Q: The target is a bacterial colicin D immunity protein domain-containing protein: MTDLQGFHNKVMNFMVKLRNENVFDDSLYDEIFGTLEIFVEEWKTQDSIPKETFIICLYLTDFLAGGSRFLSDEDNEKLENACNAVHELFTTLED

The starting binder is an antibody Fv: VH: EVQLVQSGAEVKKPGASVKVSCKASGYYFLMQEHHWVRQAPGQGLEWIGYIIAGIGSTTYRRKFQGRVTMTADTSTSTVYMELSSLRSEDTAVYYCARGRFGLLYYALRYWGQGTLVTVSS VL: DVQVTQSPSSLSASVGDRVTITCRSSQSLLDSDGYDDLSWYLHKPGKAPQLLIYEASNRASGVPDRFSGSGSGTDFTLTISSLQPEDFATYYCQQYSELPYTFGQGTKVEIK

Structure prediction before any mutation:
Amino acid sequence: MTDLQGFHNKVMNFMVKLRNENVFDDSLYDEIFGTLEIFVEEWKTQDSIPKETFIICLYLTDFLAGGSRFLSDEDNEKLENACNAVHELFTTLED
Amino acid sequence: EVQLVQSGAEVKKPGASVKVSCKASGYYFLMQEHHWVRQAPGQGLEWIGYIIAGIGSTTYRRKFQGRVTMTADTSTSTVYMELSSLRSEDTAVYYCARGRFGLLYYALRYWGQGTLVTVSS
Amino acid sequence: DVQVTQSPSSLSASVGDRVTITCRSSQSLLDSDGYDDLSWYLHKPGKAPQLLIYEASNRASGVPDRFSGSGSGTDFTLTISSLQPEDFATYYCQQYSELPYTFGQGTKVEIK
């Protein structure tokens, strides 16, 4: 639960920074994705995902899918790549 | 159902502060933007800023920077807007409104009933 | 700041009239998803503002189909095809393409 709250805060900070500063924080994204990889491996052995974590991941994927006129073409490509990577990671729960 | 219920009318003297509350129900409070908009008598609508309750992130219109403070109490699902150093031109009806939190900006679909703040000597 | 300007500032009309209100933005409101970030609100004294139209042309849930929005880029229009007694109010356009959110000055629709 403590690890979950830390993850939630990182995701929220990434989204706020992207929205308010028009900055794709690569380092923070890498931390988020790495933590999500660990969580997905844990969830593969369970029948459930914590509700708050699920909601925050829904917001994250919505953010990554959107594209923004305030971002460079390079940074919008990072969003698209991140969106695809996160979706692919979640599909591994089927395995 | 989504509801935003605001605190009652306030009468203040110039130089005082006012704190207006907005209690939310019917949605996941932490991941929403709570905006504040005011309307002075005979004037149009003026956006003040917003807060994202779960992290306490705020954004204020430049003209209010330094005088406005927005906070959230997650245990009661309530957001607050405090406006300090009140002047007569701050007399207005103050609305809270809910916006979607996303990569871009969104329309304000749900609004509180408004709180009249009167500043007079 | 993005400025939005409404016309007219007020109008007088009768029940059943067709009413048209325009809104002009100082810059394009077209976002990266291809939607115009322009909304219309109805506001009566003592009541909360009511969202009528978002994304320039989409009616909000529960809004009657006599309300329609049109336009793109910088020029937008709200049309009320047949004015009803409950439609006498002040109407505001609002841009949400960037912060600060800004509203038009309002158009007061009064009974003739």

How does it sit?

A: The structures and binding effects here are all computed estimates, not measurements. Numbering runs sequentially along each chain.

The antibody covers a mostly helical patch and an adjoining loop. In CDR-H3, heavy Phe101 lies against target Met15, Val16, Tyr59 and Phe63, while heavy Leu103 meets target Leu18, Phe63 and the loop from Gly66 to Ser68. Salt bridges join heavy Glu33 to target Arg19 and heavy Arg100 to target Asp62. The light chain reaches target Ser68 and Arg69.

Q: In your opinion, does heavy Tyr105Gln bind more strongly than the start, more poorly, or comparably?

A: More poorly, by prediction. This CDR-H3 tyrosine rests against target Arg19, and the mutant cannot be placed reliably. A flat ring probably supports arginine in a way that flexible glutamine cannot.

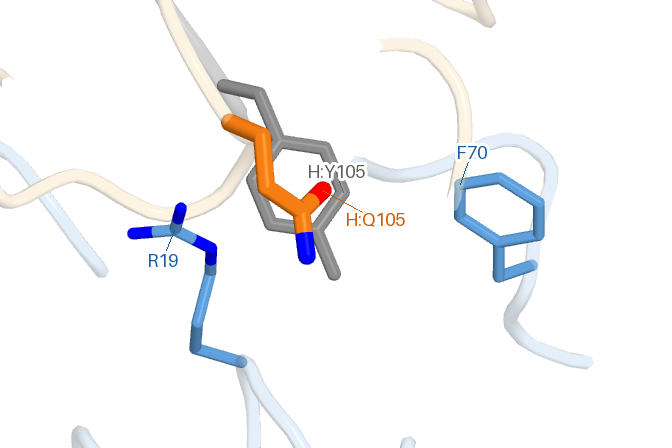
Heavy Tyr105Gln is shown with the old side chain gray, the new one orange, and target Arg19 and Phe70 blue. Each close-up shows one of several predicted models, with close polar atoms joined by dashes; the text goes by what most predictions agree on, which may be fewer bonds.

Q: Is heavy Met31Val an improvement?

A: No, it is predicted to be on par, so the start remains the running best. Valine in CDR-H1 still touches target Met12 and Tyr59. A backbone hydrogen bond to that tyrosine goes, while heavy Ile55 gains contact with target Val16, perhaps an even trade.

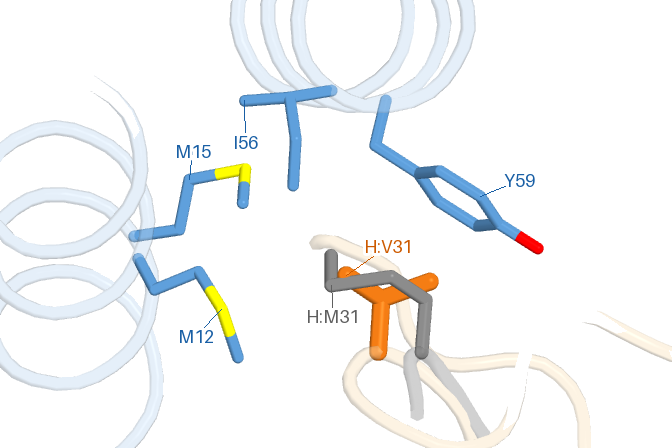
Heavy Met31Val is shown with target Met12, Met15, Ile56 and Tyr59.

Q: How would you tag heavy Ile55Thr: better, worse or tie?

A: Better in predicted binding, and it becomes the running best. In CDR-H2, isoleucine touches target Met12 and Asn13, whereas threonine touches target Met12 and Val16. A smaller, partly polar residue may suit this helix surface. The contacts leave the gain unclear, though, since target Tyr59 loses its hydrogen bond to heavy Met31 and its packing with heavy Phe101.

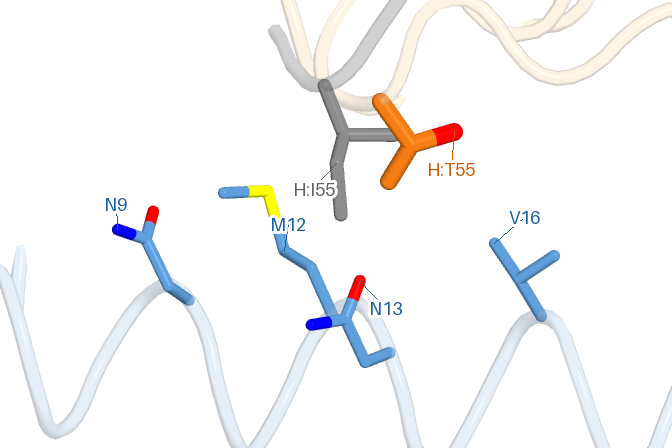
Heavy Ile55Thr is shown with target Asn9, Met12, Asn13 and Val16.

Q: I only have budget for mutants that improve binding. Does light Asp33Gln qualify?

A: It doesn't; predicted binding is flat. The CDR-L1 aspartate only grazes target Gly66, and glutamine settles against it. Light Ser32 gains a hydrogen bond to the backbone of target Gly67, but light Asp37 loses a salt bridge to target Arg69, which may cancel the benefit.

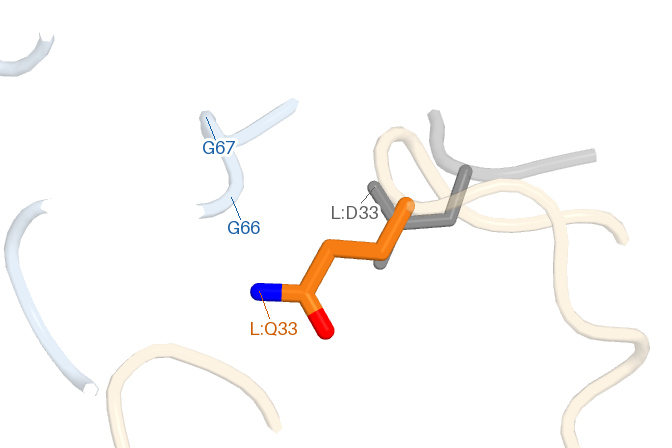
Light Asp33Gln is shown with target Gly66 and Gly67.

Q: Does heavy Leu103Gln gain or lose affinity?

A: It is predicted to lose a great deal. Leucine nestles against target Leu18, Phe63 and Ser68, and the mutant has no dependable placement. A polar amide is probably costly to bury on this largely hydrophobic surface.

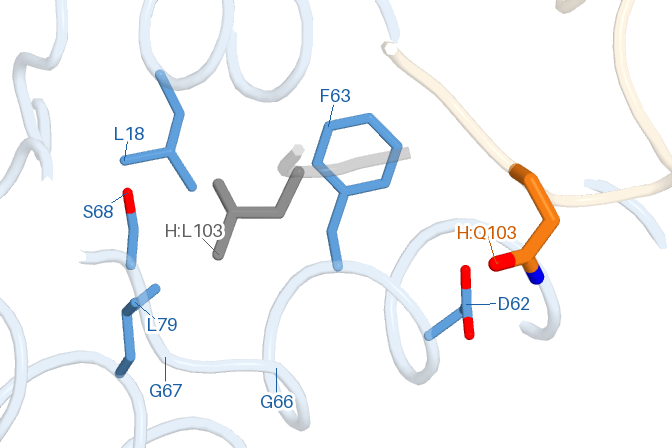
Heavy Leu103Gln is laid onto the earlier design's pose, near target Leu18, Phe63 and Ser68.

Q: Is heavy Thr59Ile affinity-enhancing, affinity-reducing or neutral?

A: Affinity-enhancing in the model, so it joins heavy Ile55Thr in the running best. Threonine in CDR-H2 hardly reaches target Asn20, whereas isoleucine packs against it, as heavy Tyr50 now does too. The larger side chain plausibly fills a gap. Meanwhile, heavy Phe101 trades target Val16 for Tyr59.

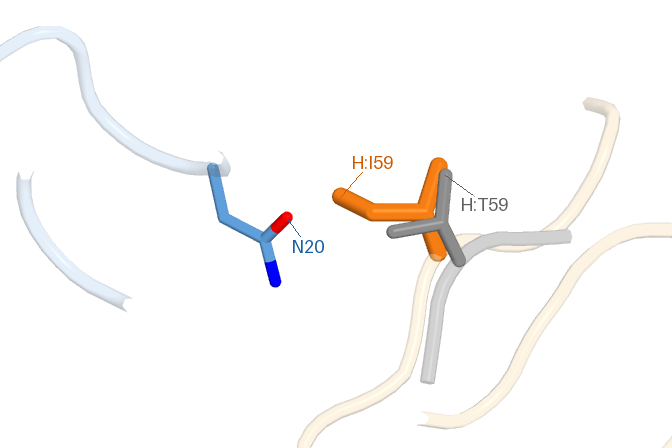
Heavy Thr59Ile is shown with target Asn20.

Q: What is your view of heavy Met31Trp against the running best?

A: It is expected to bind more poorly. Tryptophan keeps methionine's contacts with target Met12, Met15 and Tyr59, adding target Ile56 and a backbone hydrogen bond to target Tyr59. However, heavy Phe101 leaves that tyrosine and picks up target Met12 and Arg19. The bulky ring may disturb its neighbour, so extra contacts need not help.

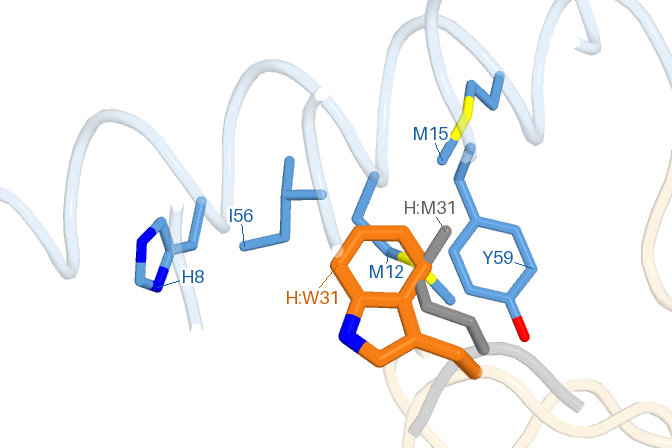
Heavy Met31Trp is shown with target Met12, Met15, Ile56 and Tyr59.

Q: Does heavy Tyr105Phe improve on the running best?

A: No, modelled binding is on par, and tyrosine stays. Both rings lie against target Arg19 and Phe70. Together with the glutamine mutant, this suggests that the ring matters and the hydroxyl is dispensable.

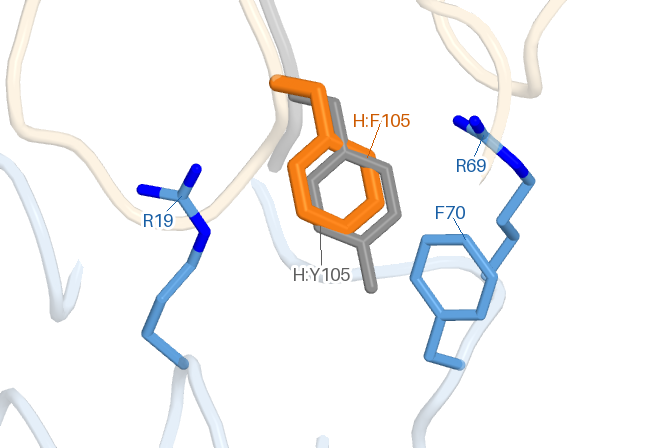
Heavy Tyr105Phe is shown with target Arg19, Arg69 and Phe70.

Q: Better, worse or tie for heavy Leu103His?

A: Worse, as computed. Histidine keeps target Phe63, touches target Gly66 and hydrogen-bonds to target Asp62, but gives up leucine's packing with target Leu18, Gly67 and Ser68. Heavy Leu104 also loses target Ser68 and Phe70. The polar bonds apparently cannot repay the lost fit.

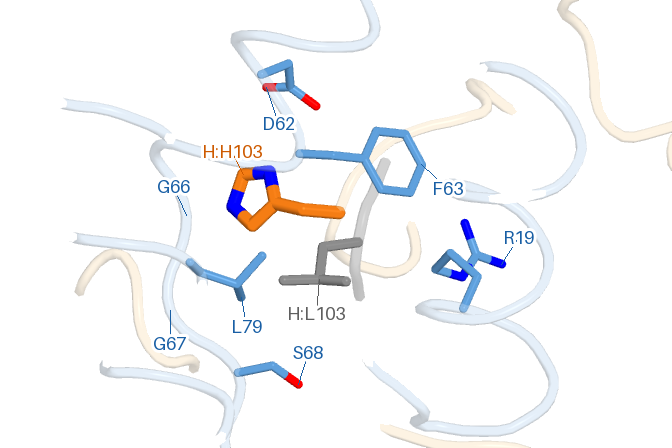
Heavy Leu103His is shown with target Asp62, Phe63, Gly66 and Ser68.

Q: Does heavy Glu33Lys earn a place in my budget?

A: It doesn't; predicted binding falls sharply. The CDR-H1 glutamate forms a salt bridge with target Arg19, and the mutant finds no convincing binding arrangement. Reversing the charge likely turns attraction into repulsion.

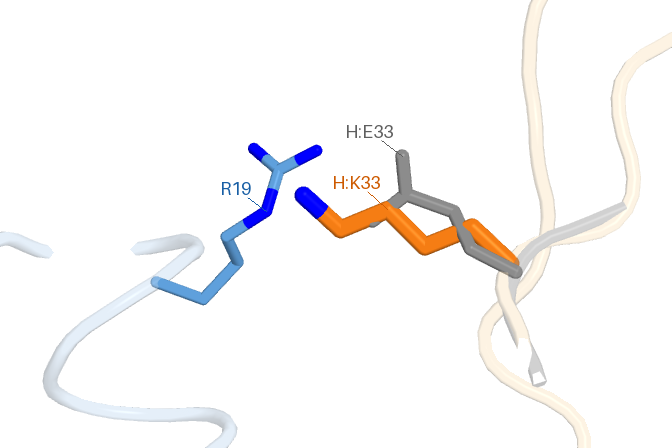
Heavy Glu33Lys is laid onto the earlier design's pose, near target Arg19.

Q: Is affinity gained or lost with heavy Gly102Val?

A: Much of the predicted affinity is lost. This CDR-H3 glycine hydrogen-bonds through its backbone to target Arg19, and the mutant's position is uncertain. Branched valine may lack room, or may resist a backbone shape that glycine adopts easily.

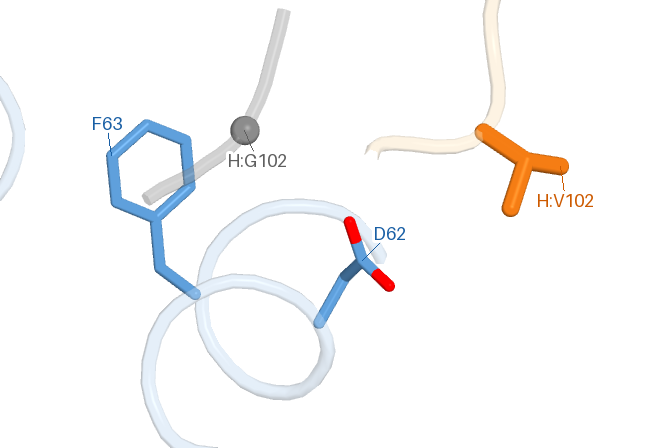
Heavy Gly102Val is laid onto the earlier design's pose, near target Asp62 and Phe63.

Q: How would you categorise heavy Glu33Asp?

A: Affinity-reducing, by prediction. Aspartate keeps the salt bridge to target Arg19, but the backbone of heavy Leu104 loses its hydrogen bond to that arginine. The shorter acid may hold its partner less favorably, suggesting that reach matters alongside charge.

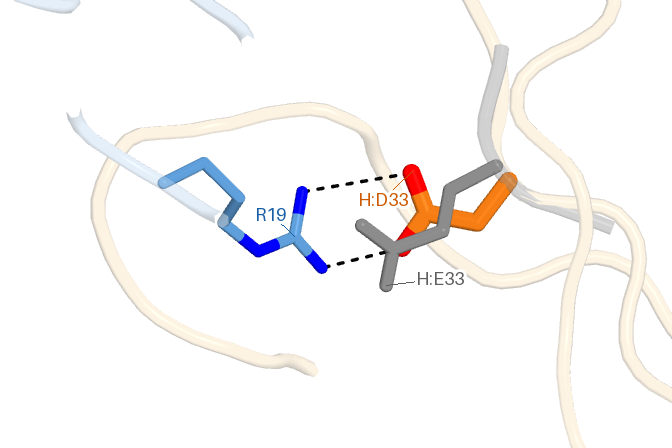
Heavy Glu33Asp is shown with target Arg19.

Q: Would you expect heavy Leu103Tyr to bind more poorly, comparably or more strongly?

A: Far more poorly, according to the model. Leucine fits against target Leu18, Phe63, Gly67 and Ser68, while tyrosine yields no trustworthy complex. All three replacements are more polar than leucine and differently shaped, so the site seems to prefer a compact hydrocarbon.

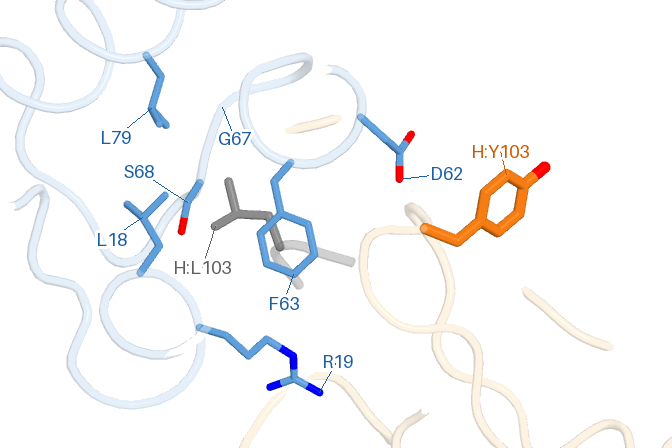
Heavy Leu103Tyr is laid onto the earlier design's pose, near target Leu18, Phe63, Gly67 and Ser68.

Q: Is light Asp33Gly an improvement?

A: No, it is a predicted step backward. Aspartate's faint touch on target Gly66 gives way to no consistent contact, and heavy Phe101 gains target Arg19. The bridge from light Asp37 to target Arg69 breaks, but it also breaks in the neutral glutamine mutant, so that alone cannot explain the drop. Glycine may loosen the loop.

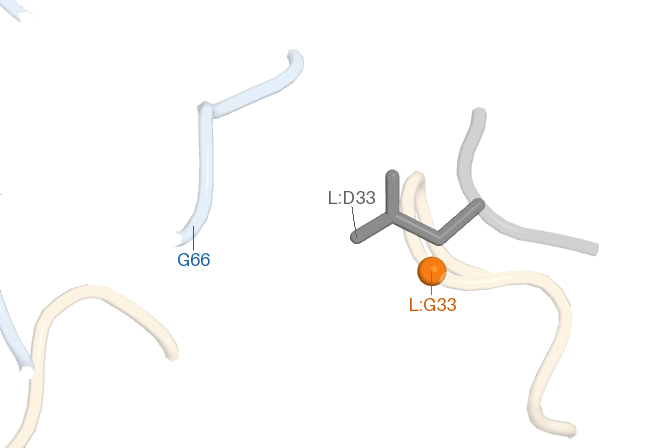
Light Asp33Gly is shown with target Gly66.

Q: Which tag fits heavy Leu104Ala: better, worse or tie?

A: Worse in predicted binding. This CDR-H3 leucine covers target Ser68 and Phe70, and its backbone bonds to target Arg19. Alanine merely brushes that arginine and is probably too short to reach the target loop. Nearby, heavy Leu103 loses target Gly67, and heavy Phe101 exchanges target Tyr59 for Val16 and Arg19.

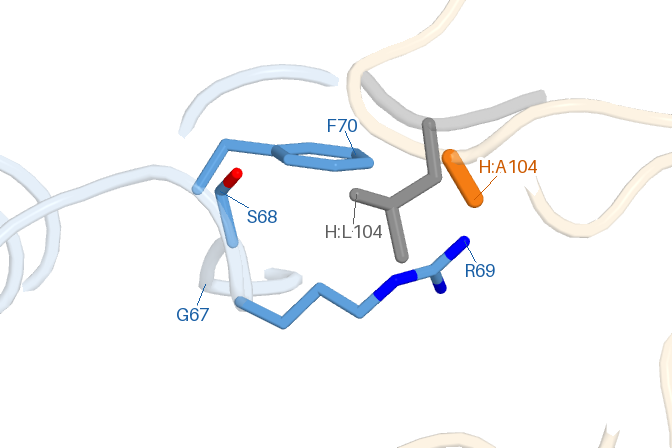
Heavy Leu104Ala is shown with target Gly67, Ser68, Arg69 and Phe70.

Q: Does heavy Met31Val, made on the present running best, qualify for my budget?

A: It qualifies; predicted binding goes up, and the swap is carried forward. Methionine touches target Met12, Met15 and Tyr59, while valine keeps only the tyrosine. Heavy Phe101 picks up target Met12, and heavy Leu104 loses its backbone bond to target Arg19, so that bond seems dispensable.

Valine may give the phenylalanine room to settle, though the contacts do not establish this. The same swap ties without heavy Thr55 and Ile59, so its value appears to depend on the surrounding sequence.

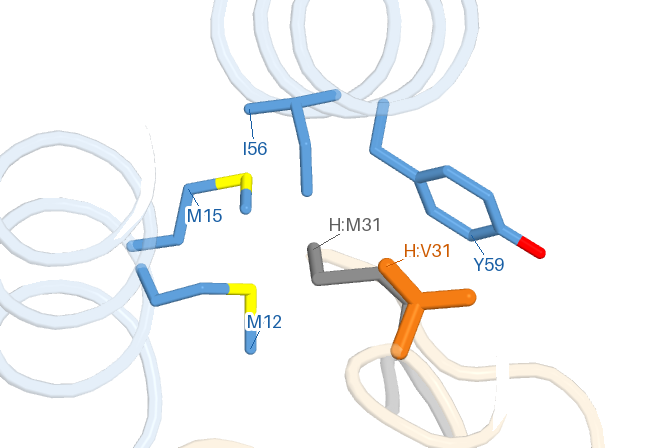
Heavy Met31Val is shown with target Met12, Met15, Ile56 and Tyr59.

Q: Does heavy Phe101Tyr gain or lose affinity?

A: It loses heavily in the prediction. Phenylalanine sits among target Met12, Met15, Tyr59 and Phe63, and the mutant cannot be positioned with confidence. The added hydroxyl probably finds neither space nor a bonding partner in that hydrophobic cluster.

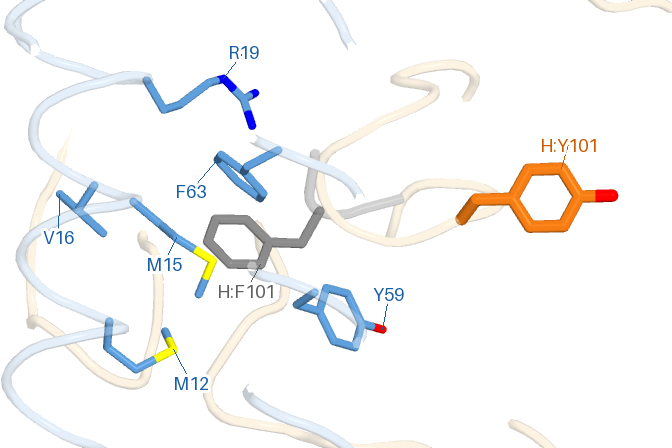
Heavy Phe101Tyr is laid onto the earlier design's pose, near target Met12, Met15, Tyr59 and Phe63.

Q: Is heavy Glu33Gln enhancing, reducing or neutral for affinity?

A: Strongly reducing, as modelled. Glutamate pairs with target Arg19, while the mutant gives no reliable bound structure. Glutamine has similar length but no charge. Given the milder loss with aspartate, charge appears to matter most and reach second.

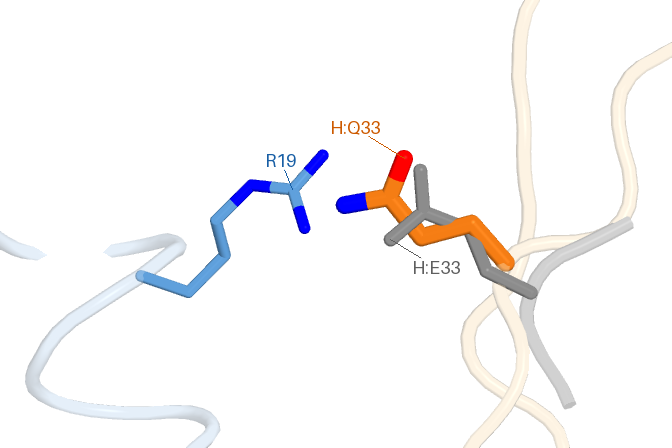
Heavy Glu33Gln is laid onto the earlier design's pose, near target Arg19.

Q: Which design comes out best overall?

A: The one carrying heavy Met31Val, Ile55Thr and Thr59Ile. It is predicted to bind far better than the start, with moderate confidence in the modelled interface.

Its sequence is: VH: EVQLVQSGAEVKKPGASVKVSCKASGYYFLVQEHHWVRQAPGQGLEWIGYIIAGTGSTIYRRKFQGRVTMTADTSTSTVYMELSSLRSEDTAVYYCARGRFGLLYYALRYWGQGTLVTVSS VL: DVQVTQSPSSLSASVGDRVTITCRSSQSLLDSDGYDDLSWYLHKPGKAPQLLIYEASNRASGVPDRFSGSGSGTDFTLTISSLQPEDFATYYCQQYSELPYTFGQGTKVEIK

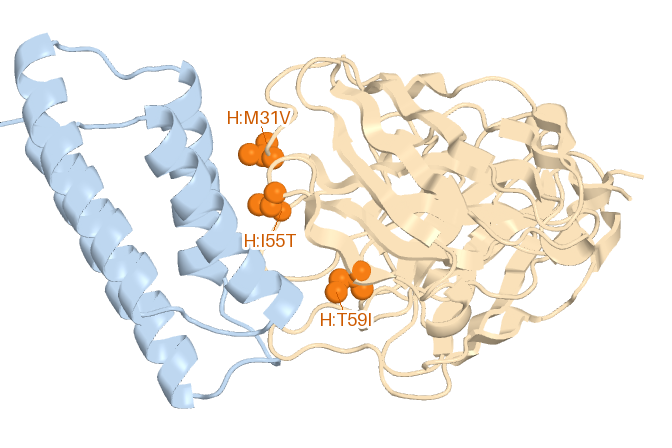
The whole final complex is shown with the target pale blue, the binder pale orange, and side chains that differ from the start as orange spheres.

Q: What does this target want from a binder?

A: The predictions favor a closely fitted hydrophobic CDR-H3: heavy Phe101 among the target's methionines and aromatic rings, heavy Leu103 against target Leu18 and Phe63, and heavy Leu104 over target Ser68 and Phe70. Around target Arg19, they favor glutamate at heavy 33, glycine at heavy 102, and tyrosine or phenylalanine at heavy 105. Salt bridges from heavy Arg100 to target Asp62 and light Asp37 to target Arg69 accompany these, though no swap tests them directly.

Around that core, they favor threonine at heavy 55, isoleucine at heavy 59 and, with those present, valine at heavy 31. They argue most strongly against removing the negative charge at heavy 33, adding polar groups at heavy 101 or 103, and crowding heavy 102. Tryptophan at heavy 31, alanine at heavy 104, glutamine at heavy 105 and glycine at light 33 are also disfavored.